Target, an anaerobic ribonucleoside-triphosphate reductase-activating protein from the Terrabacteria group (possibly one domain of it): MNYATIKYCDVANGTGVRTVLFVSGCRLHCPFCFNEAAWNFHAGTPFTKDVEDTIIESLKPVYIDGLSVLGGEPTEPENQEGLVDFMERVHNLFPQKSIWMYTGHTWDQLMPGGCQYTPFTMRILKTLDVLVDGPFIQAQKDITLRFRGSANQRLIDVPQSLAQNRVILWHDDPLFDSHTWD
Starting binder, a 65-residue minibinder: NYREVFGSKAQYKAAARVVKELLSEEGVNDLEEEDLREVAIILSEVQSPEEFVERALEYLERRYN

Predicted complex (target, then binder):
């Protein structure tokens, strides 16, 4: 597996301040994709153990709220195989921090029988707090949306959705009170 | 506009906490709210804490010189 880049103080791709891994490789090739350079599976840099260790180190500061996995398409079979052990490692080392993943696919496509389902899919999902699912759709673009680019995309509470075997939407804060502007 | 960058007060407060922590290590404390907002935007643009410190200190030097 290759990755395109890592952002160590990202504020846009999940709650708080996060380390973000941008994987390489995508077969979706959405129109108006903002990251076409990440479509090539051989673009970027090999995702080695040294890179994993660097990301783990970046997650230690108390002010880093977690890990987000984006890029090309994290749910491509090659990327699922390359990510699963690393994501389990992060989940086990930092049980108090959150893990987010973005996909241009849908929840149903990640379920058994879906086009993105692999032997690694359930293991990956069990590491996640939030899955942002759905392709970017220009006609539904809305710059006011938090953590997503178009209205069709969903913020999915992964632990609750797995427990109830249906999509449960994620809410910012346990009390459902977002800290919006005054 | 910092509100567009962060999307919520909670997200801004998280970024502002990181800004204060990193700049305190450089001996910079008690930023005016306007400067805190601008420096928090810089945090949103960088790839690393090291790049943040460089750009934040450069901004503050230009602001007060």
């Amino acid at each position: 597996m290759n990755y395109a880049t890592i952002k160590y103080c990202d504020v846009a791709n999940g709650t708080g301040v996060r380390t973000v891994l941008f994987v390489s490789g995508c077969r979706l090739h959405c129109p108006f994709c903002f990251n076409e350079a990440a479509w090539n599976f051989h673009a970027g840099t090999p995702f080695t153990k040294d890179v994993e260790d660097t990301i783990i180190e970046s997650l230690k500061p108390v002010y880093i709220d977690g890990l987000s996995v984006l890029g090309g398409e994290p749910t491509e079979p090659e990327n699922q195989e390359g990510l699963v052990d690393f994501m389990e490692r992060v989940h086990n080392l930092f049980p108090q921090k959150s893990i987010w993943m973005y996909t241009g696919h849908t929840w149903d496509q990640l379920m058994p029988g879906g086009c993105q389902y692999t032997p690694f899919t359930m293991r990956i999902l069990k590491t996640l707090d939030v899955l942002v699912d759905g392709p970017f759709i220009q006609a539904q673009k809305d710059i006011t949306l938090r953590f997503r680019g178009s209205a069709n995309q969903r913020l999915i509470d992964v632990p609750q959705s797995l427990a109830q075997n249906r999509v449960i939407l994620w809410h910012d804060d346990p009390l459902f009170d977002s800290h919006t502007w005054d | 506009n910092y509100r567009e960058v962060f999307g919520s007060k909670a997200q801004y407060k998280a970024a502002a906490r990181v800004v204060k922590e990193l700049l305190s290590e450089e001996g910079v404390n008690d930023l005016e709210e306007e400067d805190l907002r601008e420096v928090a935007i810089i945090l949103s643009e960088v790839q690393s804490p090291e790049e943040f410190v460089e750009r934040a200190l450069e901004y503050l030097e230009r602001r007060y010189n």

The binder sits on a surface built from the target's strand residues T5, I6 and K7 and several loops: Y8 to V17, V62 to D65, R146 and F147, and the stretch from D172 to D182. Structures and outcomes here are all computed, so experiments might tell a different story.

In the starting design, helix 1 of the binder places Y2 and R3 against the target's W181 and F6 against its V11. Helix 2 runs across the middle: K9 and Y12 also meet W181, Q11 and A14 lie by the glycine-rich loop around G16, and V18 and E21 reach Y63. At the far edge, binder residues L43, Q47 and P49 cover the target's K7, Y8 and C9. Each step below makes one change to the current lead, which at first is this starting design.

The first step is L43->I, on helix 3 of the binder. L43 rests against the target's C9, and isoleucine is equally greasy but branches closer to the backbone. Does the swap matter?

Result: The change is expected to reduce affinity, so the starting design remains the current lead. I43 still touches C9, but the binder's Q11 loses its contact with the target's T15. The branched shape may simply fit less well here.

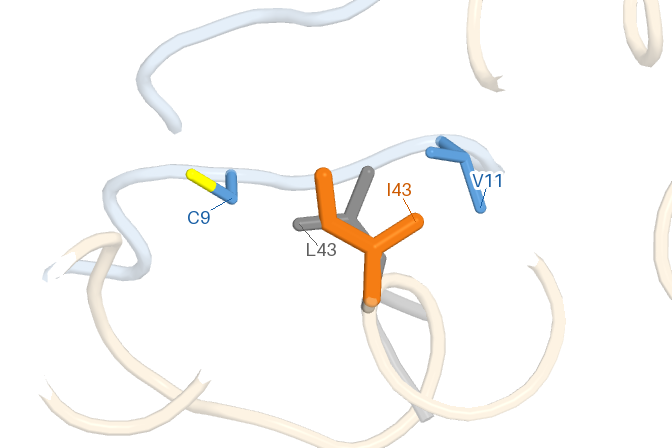
Close-up of L43->I with the target's C9 and V11; the old side chain is gray, the new one orange and the target's residues blue. The close-ups each come from a single predicted structure, whose polar contacts are dashed; the text counts only contacts that most of the models share.

Next comes Y12->D on helix 2. Y12 lays an aromatic ring against the target's W181; aspartate is small and negatively charged. How does the interface respond?

Result: A large predicted loss, and the lead is kept. The model no longer settles on a clear binding arrangement, so there are no new contacts to read. Losing an aromatic partner for W181 is the likely reason.

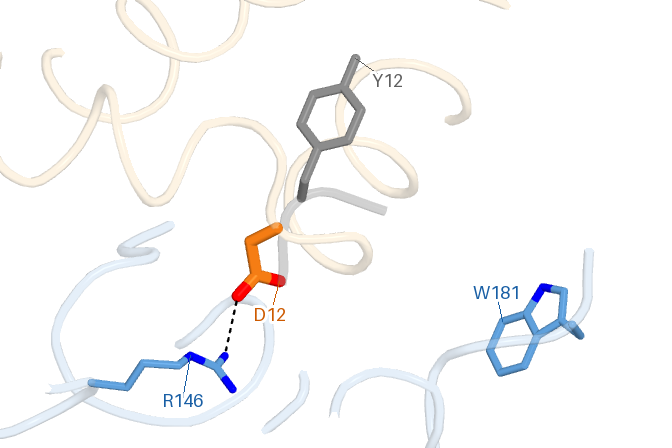
Close-up of Y12->D with the target's R146 and W181.

The next step is F6->E on helix 1. F6 presses its ring on the target's V11, a nonpolar residue. What happens when a charged side chain takes its place?

Result: Predicted binding is greatly reduced, and F6 stays. No dependable placement emerges for the variant. A negative charge probably makes a poor neighbor for V11.

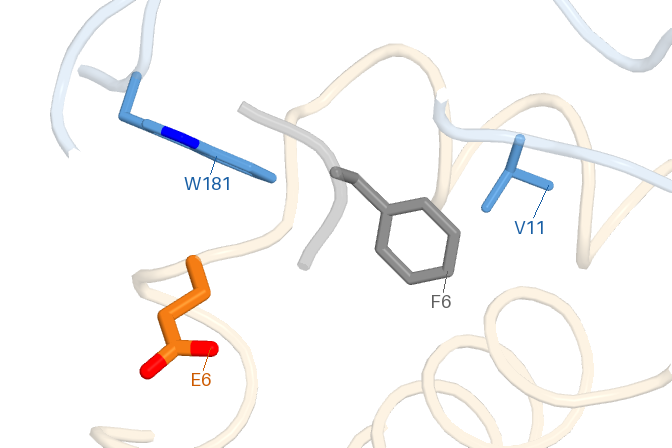
Close-up of F6->E, laid onto the earlier design's pose, with the target's V11 and W181.

Now A14->L, on helix 2. A14 is a small residue lying against the target's G16. Would a larger greasy side chain be better or worse?

Result: The change is predicted to weaken binding severely, so the lead does not move. Again the model finds no reliable arrangement. Leucine's extra bulk may not fit where the helix meets G16.

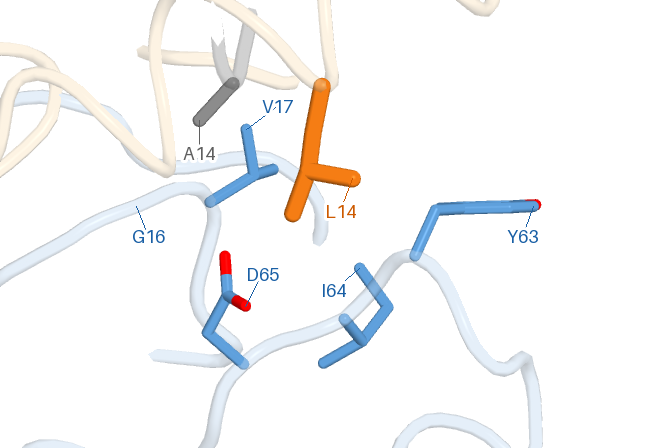
Close-up of A14->L, laid onto the earlier design's pose, with the target's G16, V17, Y63, I64 and D65.

The step after that is Y2->K, near the start of helix 1. Y2 is another aromatic residue touching the target's W181. Can a long, positively charged chain replace it?

Result: Affinity is expected to fall sharply, and Y2 is retained. The variant has no trustworthy predicted placement. Lysine lacks the ring that Y2 offers W181, which is a plausible cause.

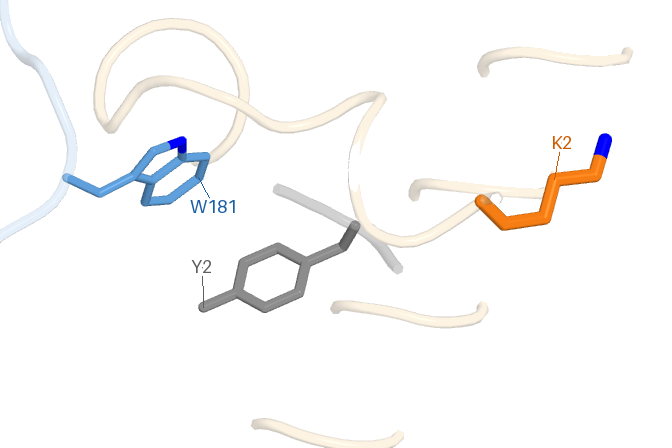
Close-up of Y2->K, laid onto the earlier design's pose, with the target's W181.

Consider V18->T on helix 2. V18 touches the target's V17 and Y63. Threonine is similar in size but carries a hydroxyl group. Is that polarity a help or a burden?

Result: The change is expected to enhance affinity, and the design with T18 becomes the current lead. T18 keeps both contacts, and its side chain adds a hydrogen bond to the backbone of Y63. That extra bond, at little cost in size, likely accounts for the gain.

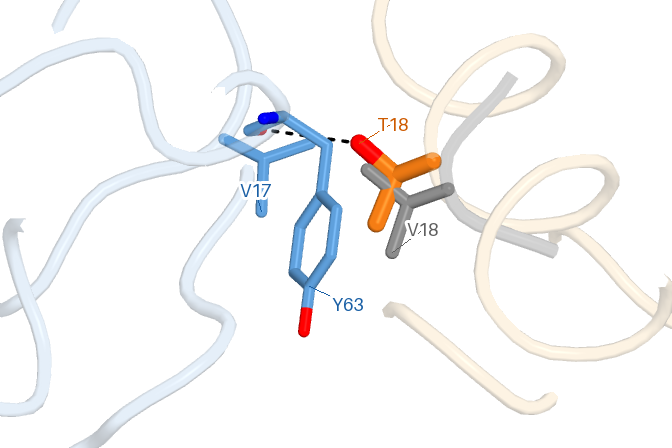
Close-up of V18->T with the target's V17 and Y63.

With T18 in place, the step is E21->K, further along helix 2. E21 lies against the target's Y63, and the change reverses its charge. Does the sign of the charge matter?

Result: Predicted binding is unchanged, so E21 stays in the lead. K21 also touches Y63. Both side chains are long and charged, which may be why one can stand in for the other here.

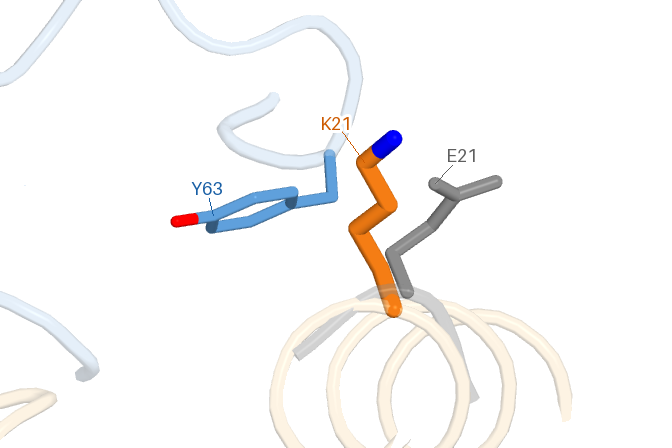
Close-up of E21->K with the target's Y63.

The same position is tried with E21->M. Methionine is also long and flexible and could in principle cover Y63, but it has no charge. What follows?

Result: A large predicted loss; the lead still has E21. No clear binding arrangement is found, so the contacts cannot explain the drop. Set beside lysine, it hints that this spot prefers a charged side chain to a greasy one.

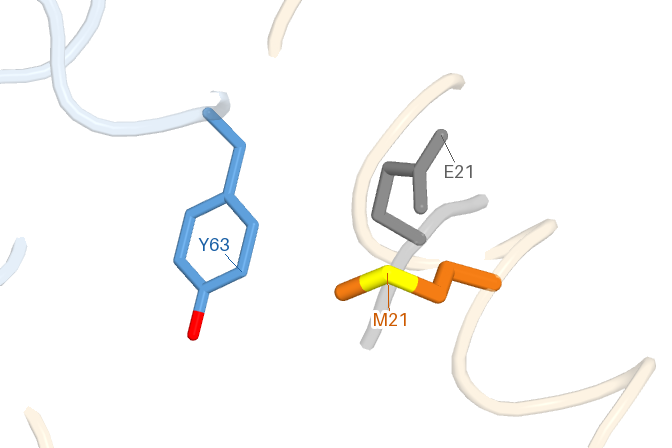
Close-up of E21->M, laid onto the earlier design's pose, with the target's Y63.

Attention moves to A10->K on helix 2. A10 makes a small contact with the target's F176, and acidic D172 and D173 lie nearby. What might a long, positive side chain do?

Result: The change is predicted to strengthen binding, and the current lead now carries K10 as well as T18. K10 gives up the contact with F176 and forms a salt bridge with the target's D172. Opposite charges meeting is the likely source of the gain.

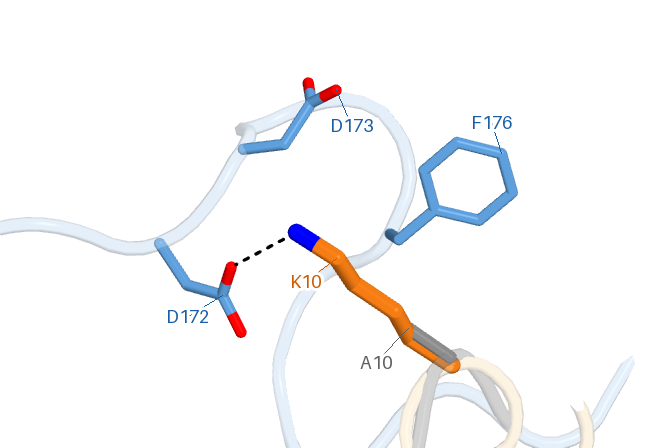
Close-up of A10->K with the target's D172, D173 and F176.

E21->K returns, this time with K10 present. E21 still touches the target's Y63. Is the answer the same as before?

Result: This time the change is expected to reduce affinity, and E21 stays. K21 touches Y63 as before, and the binder's S8 even gains a hydrogen bond to the target's R146. The contacts do not explain the loss; they show only that a verdict can shift with the background.

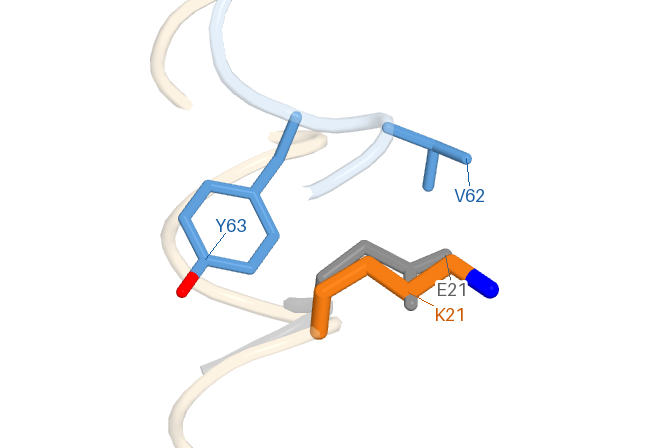
Close-up of E21->K in the lead with K10, with the target's V62 and Y63.

R3->Y comes next, on helix 1. R3 lies against the target's W181, close to where Y2 and Y12 already place rings. Would one more aromatic residue help?

Result: Predicted binding is reduced, so R3 is kept. Y3 touches W181 just as R3 did, so the contact list offers no explanation. Losing the positive charge may be part of it.

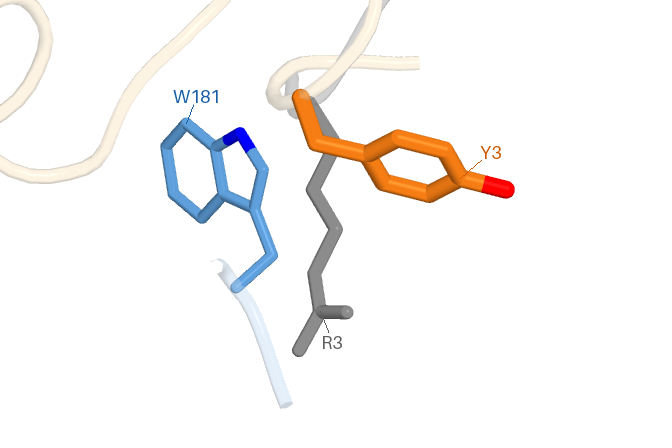
Close-up of R3->Y with the target's W181.

The following step is Q47->M, in a loop. Q47 touches the target's K7, and its backbone pairs with the backbone of Y8. The change swaps a polar side chain for a greasy one of similar length. Which suits this edge?

Result: A predicted gain, and M47 joins T18 and K10 in the current lead. M47 keeps the contact with K7 and the backbone pairing with Y8. Nearby, the binder's R17 now reaches Y63, while P49 trades C9 for Y8. A flexible nonpolar chain may cover the carbon chain of K7 better.

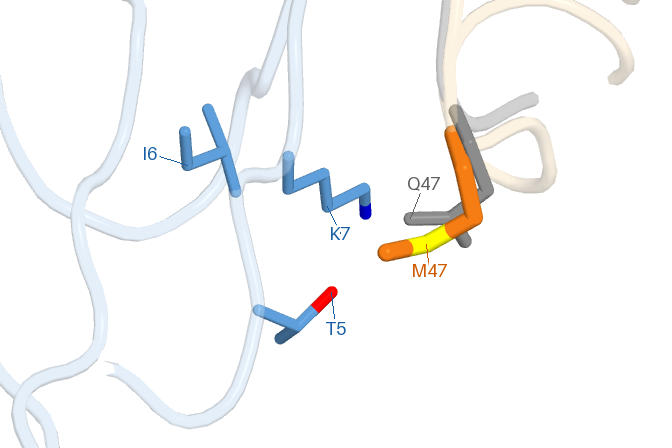
Close-up of Q47->M with the target's T5, I6 and K7.

Then Q11->M, at the center of helix 2. The side chain of Q11 hydrogen-bonds to the backbone of the target's V11, G14 and G16, and also touches G16 and F147. Can greasy contact replace those bonds?

Result: Affinity is expected to drop heavily, and Q11 remains. M11 touches V11, T15, G16 and F147, more residues than before, yet it has no hydrogen bonds to the loop. Their loss is the probable cause.

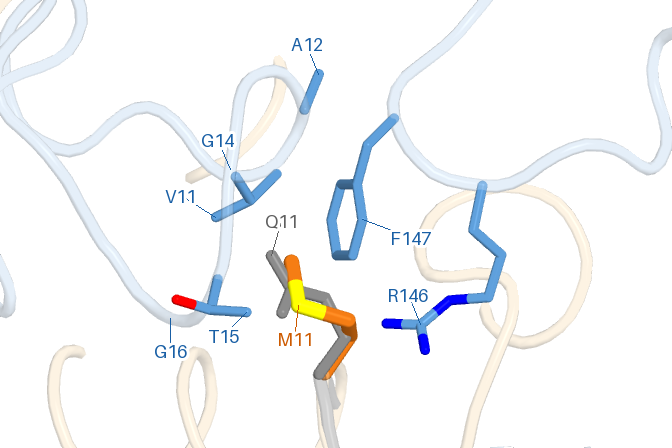
Close-up of Q11->M with the target's V11, A12, G14, T15, G16, R146 and F147.

E32->P falls in a loop of the binder where E32 has no lasting contact with the target. Does a change away from the interface register?

Result: Predicted binding is unchanged, and the lead keeps E32. P32 does not touch the target either, which fits the flat outcome.

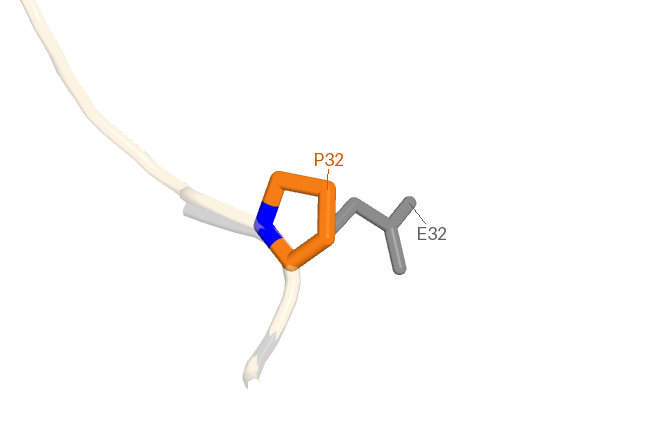
Close-up of E32->P, with no target residue close enough to be drawn.

K9->T takes the start of helix 2. K9 lies against the target's W181. Threonine is shorter and uncharged, but can still hydrogen-bond. Is it a fair exchange?

Result: The prediction stays level, so K9 is kept. T9 still touches W181, its side chain bonds to the backbone of D182, and its backbone pairs with that of T180; the backbone of the binder's G7 also bonds to W181. These new bonds may only offset what lysine provided.

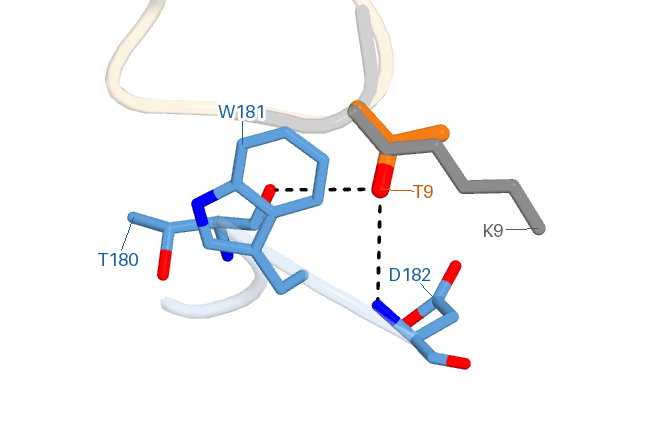
Close-up of K9->T with the target's T180, W181 and D182.

M47->I revisits the loop. M47 touches the target's K7 and pairs through its backbone with Y8. Isoleucine is also greasy, but shorter and branched. Is being nonpolar enough?

Result: The change is predicted to weaken binding, and M47 stays. I47 keeps both contacts, and P49 touches C9 again. The stiffer, branched side chain may suit K7 less well than methionine does.

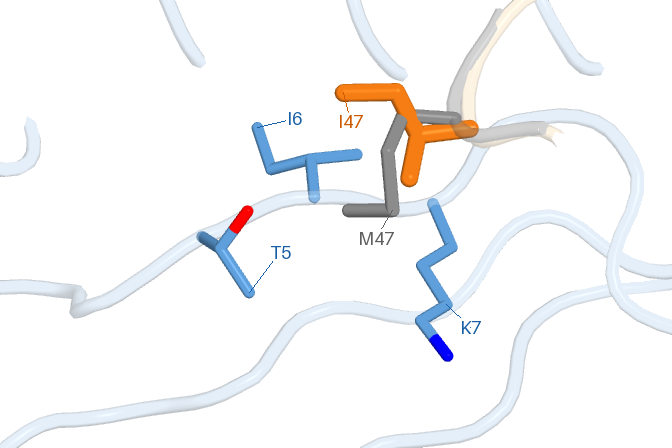
Close-up of M47->I with the target's T5, I6 and K7.

The best design overall is therefore the lead carrying V18->T + A10->K + Q47->M, with a large predicted gain over the start: NYREVFGSKKQYKAAARTVKELLSEEGVNDLEEEDLREVAIILSEVMSPEEFVERALEYLERRYN

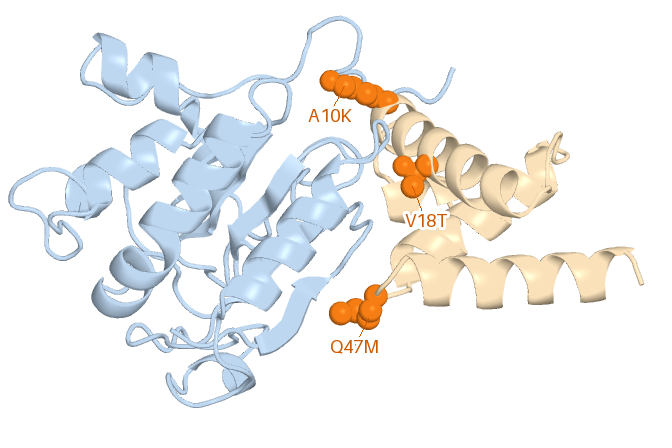
The whole final complex, with the target pale blue, the binder pale orange and the side chains that differ from the start shown as orange spheres.

What does this target want from a binder? The predictions favor aromatic residues at Y2 and Y12 against the target's W181, but not at position 3, where arginine does better than tyrosine. F6 should stay nonpolar to meet V11; a negative charge there is costly. Position 14 needs a small residue beside G16, and Q11 needs side-chain hydrogen bonds to the loop backbone, which greasy contact does not replace.

Three positions reward a better match: threonine at 18, which can both touch and hydrogen-bond Y63; lysine at 10, which meets the acidic D172; and methionine at 47, which beats both glutamine and isoleucine beside K7. Leucine is preferred to isoleucine at 43, near C9. At 21, glutamate is the safest choice: lysine matches it in one background and falls behind in another, while methionine does badly. Position 9 accepts lysine or threonine, and position 32, away from the target, tolerates proline.

The things to avoid are bulk against G16, lost aromatic rings at positions 2 and 12, and the assumption that more contacts always mean tighter predicted binding.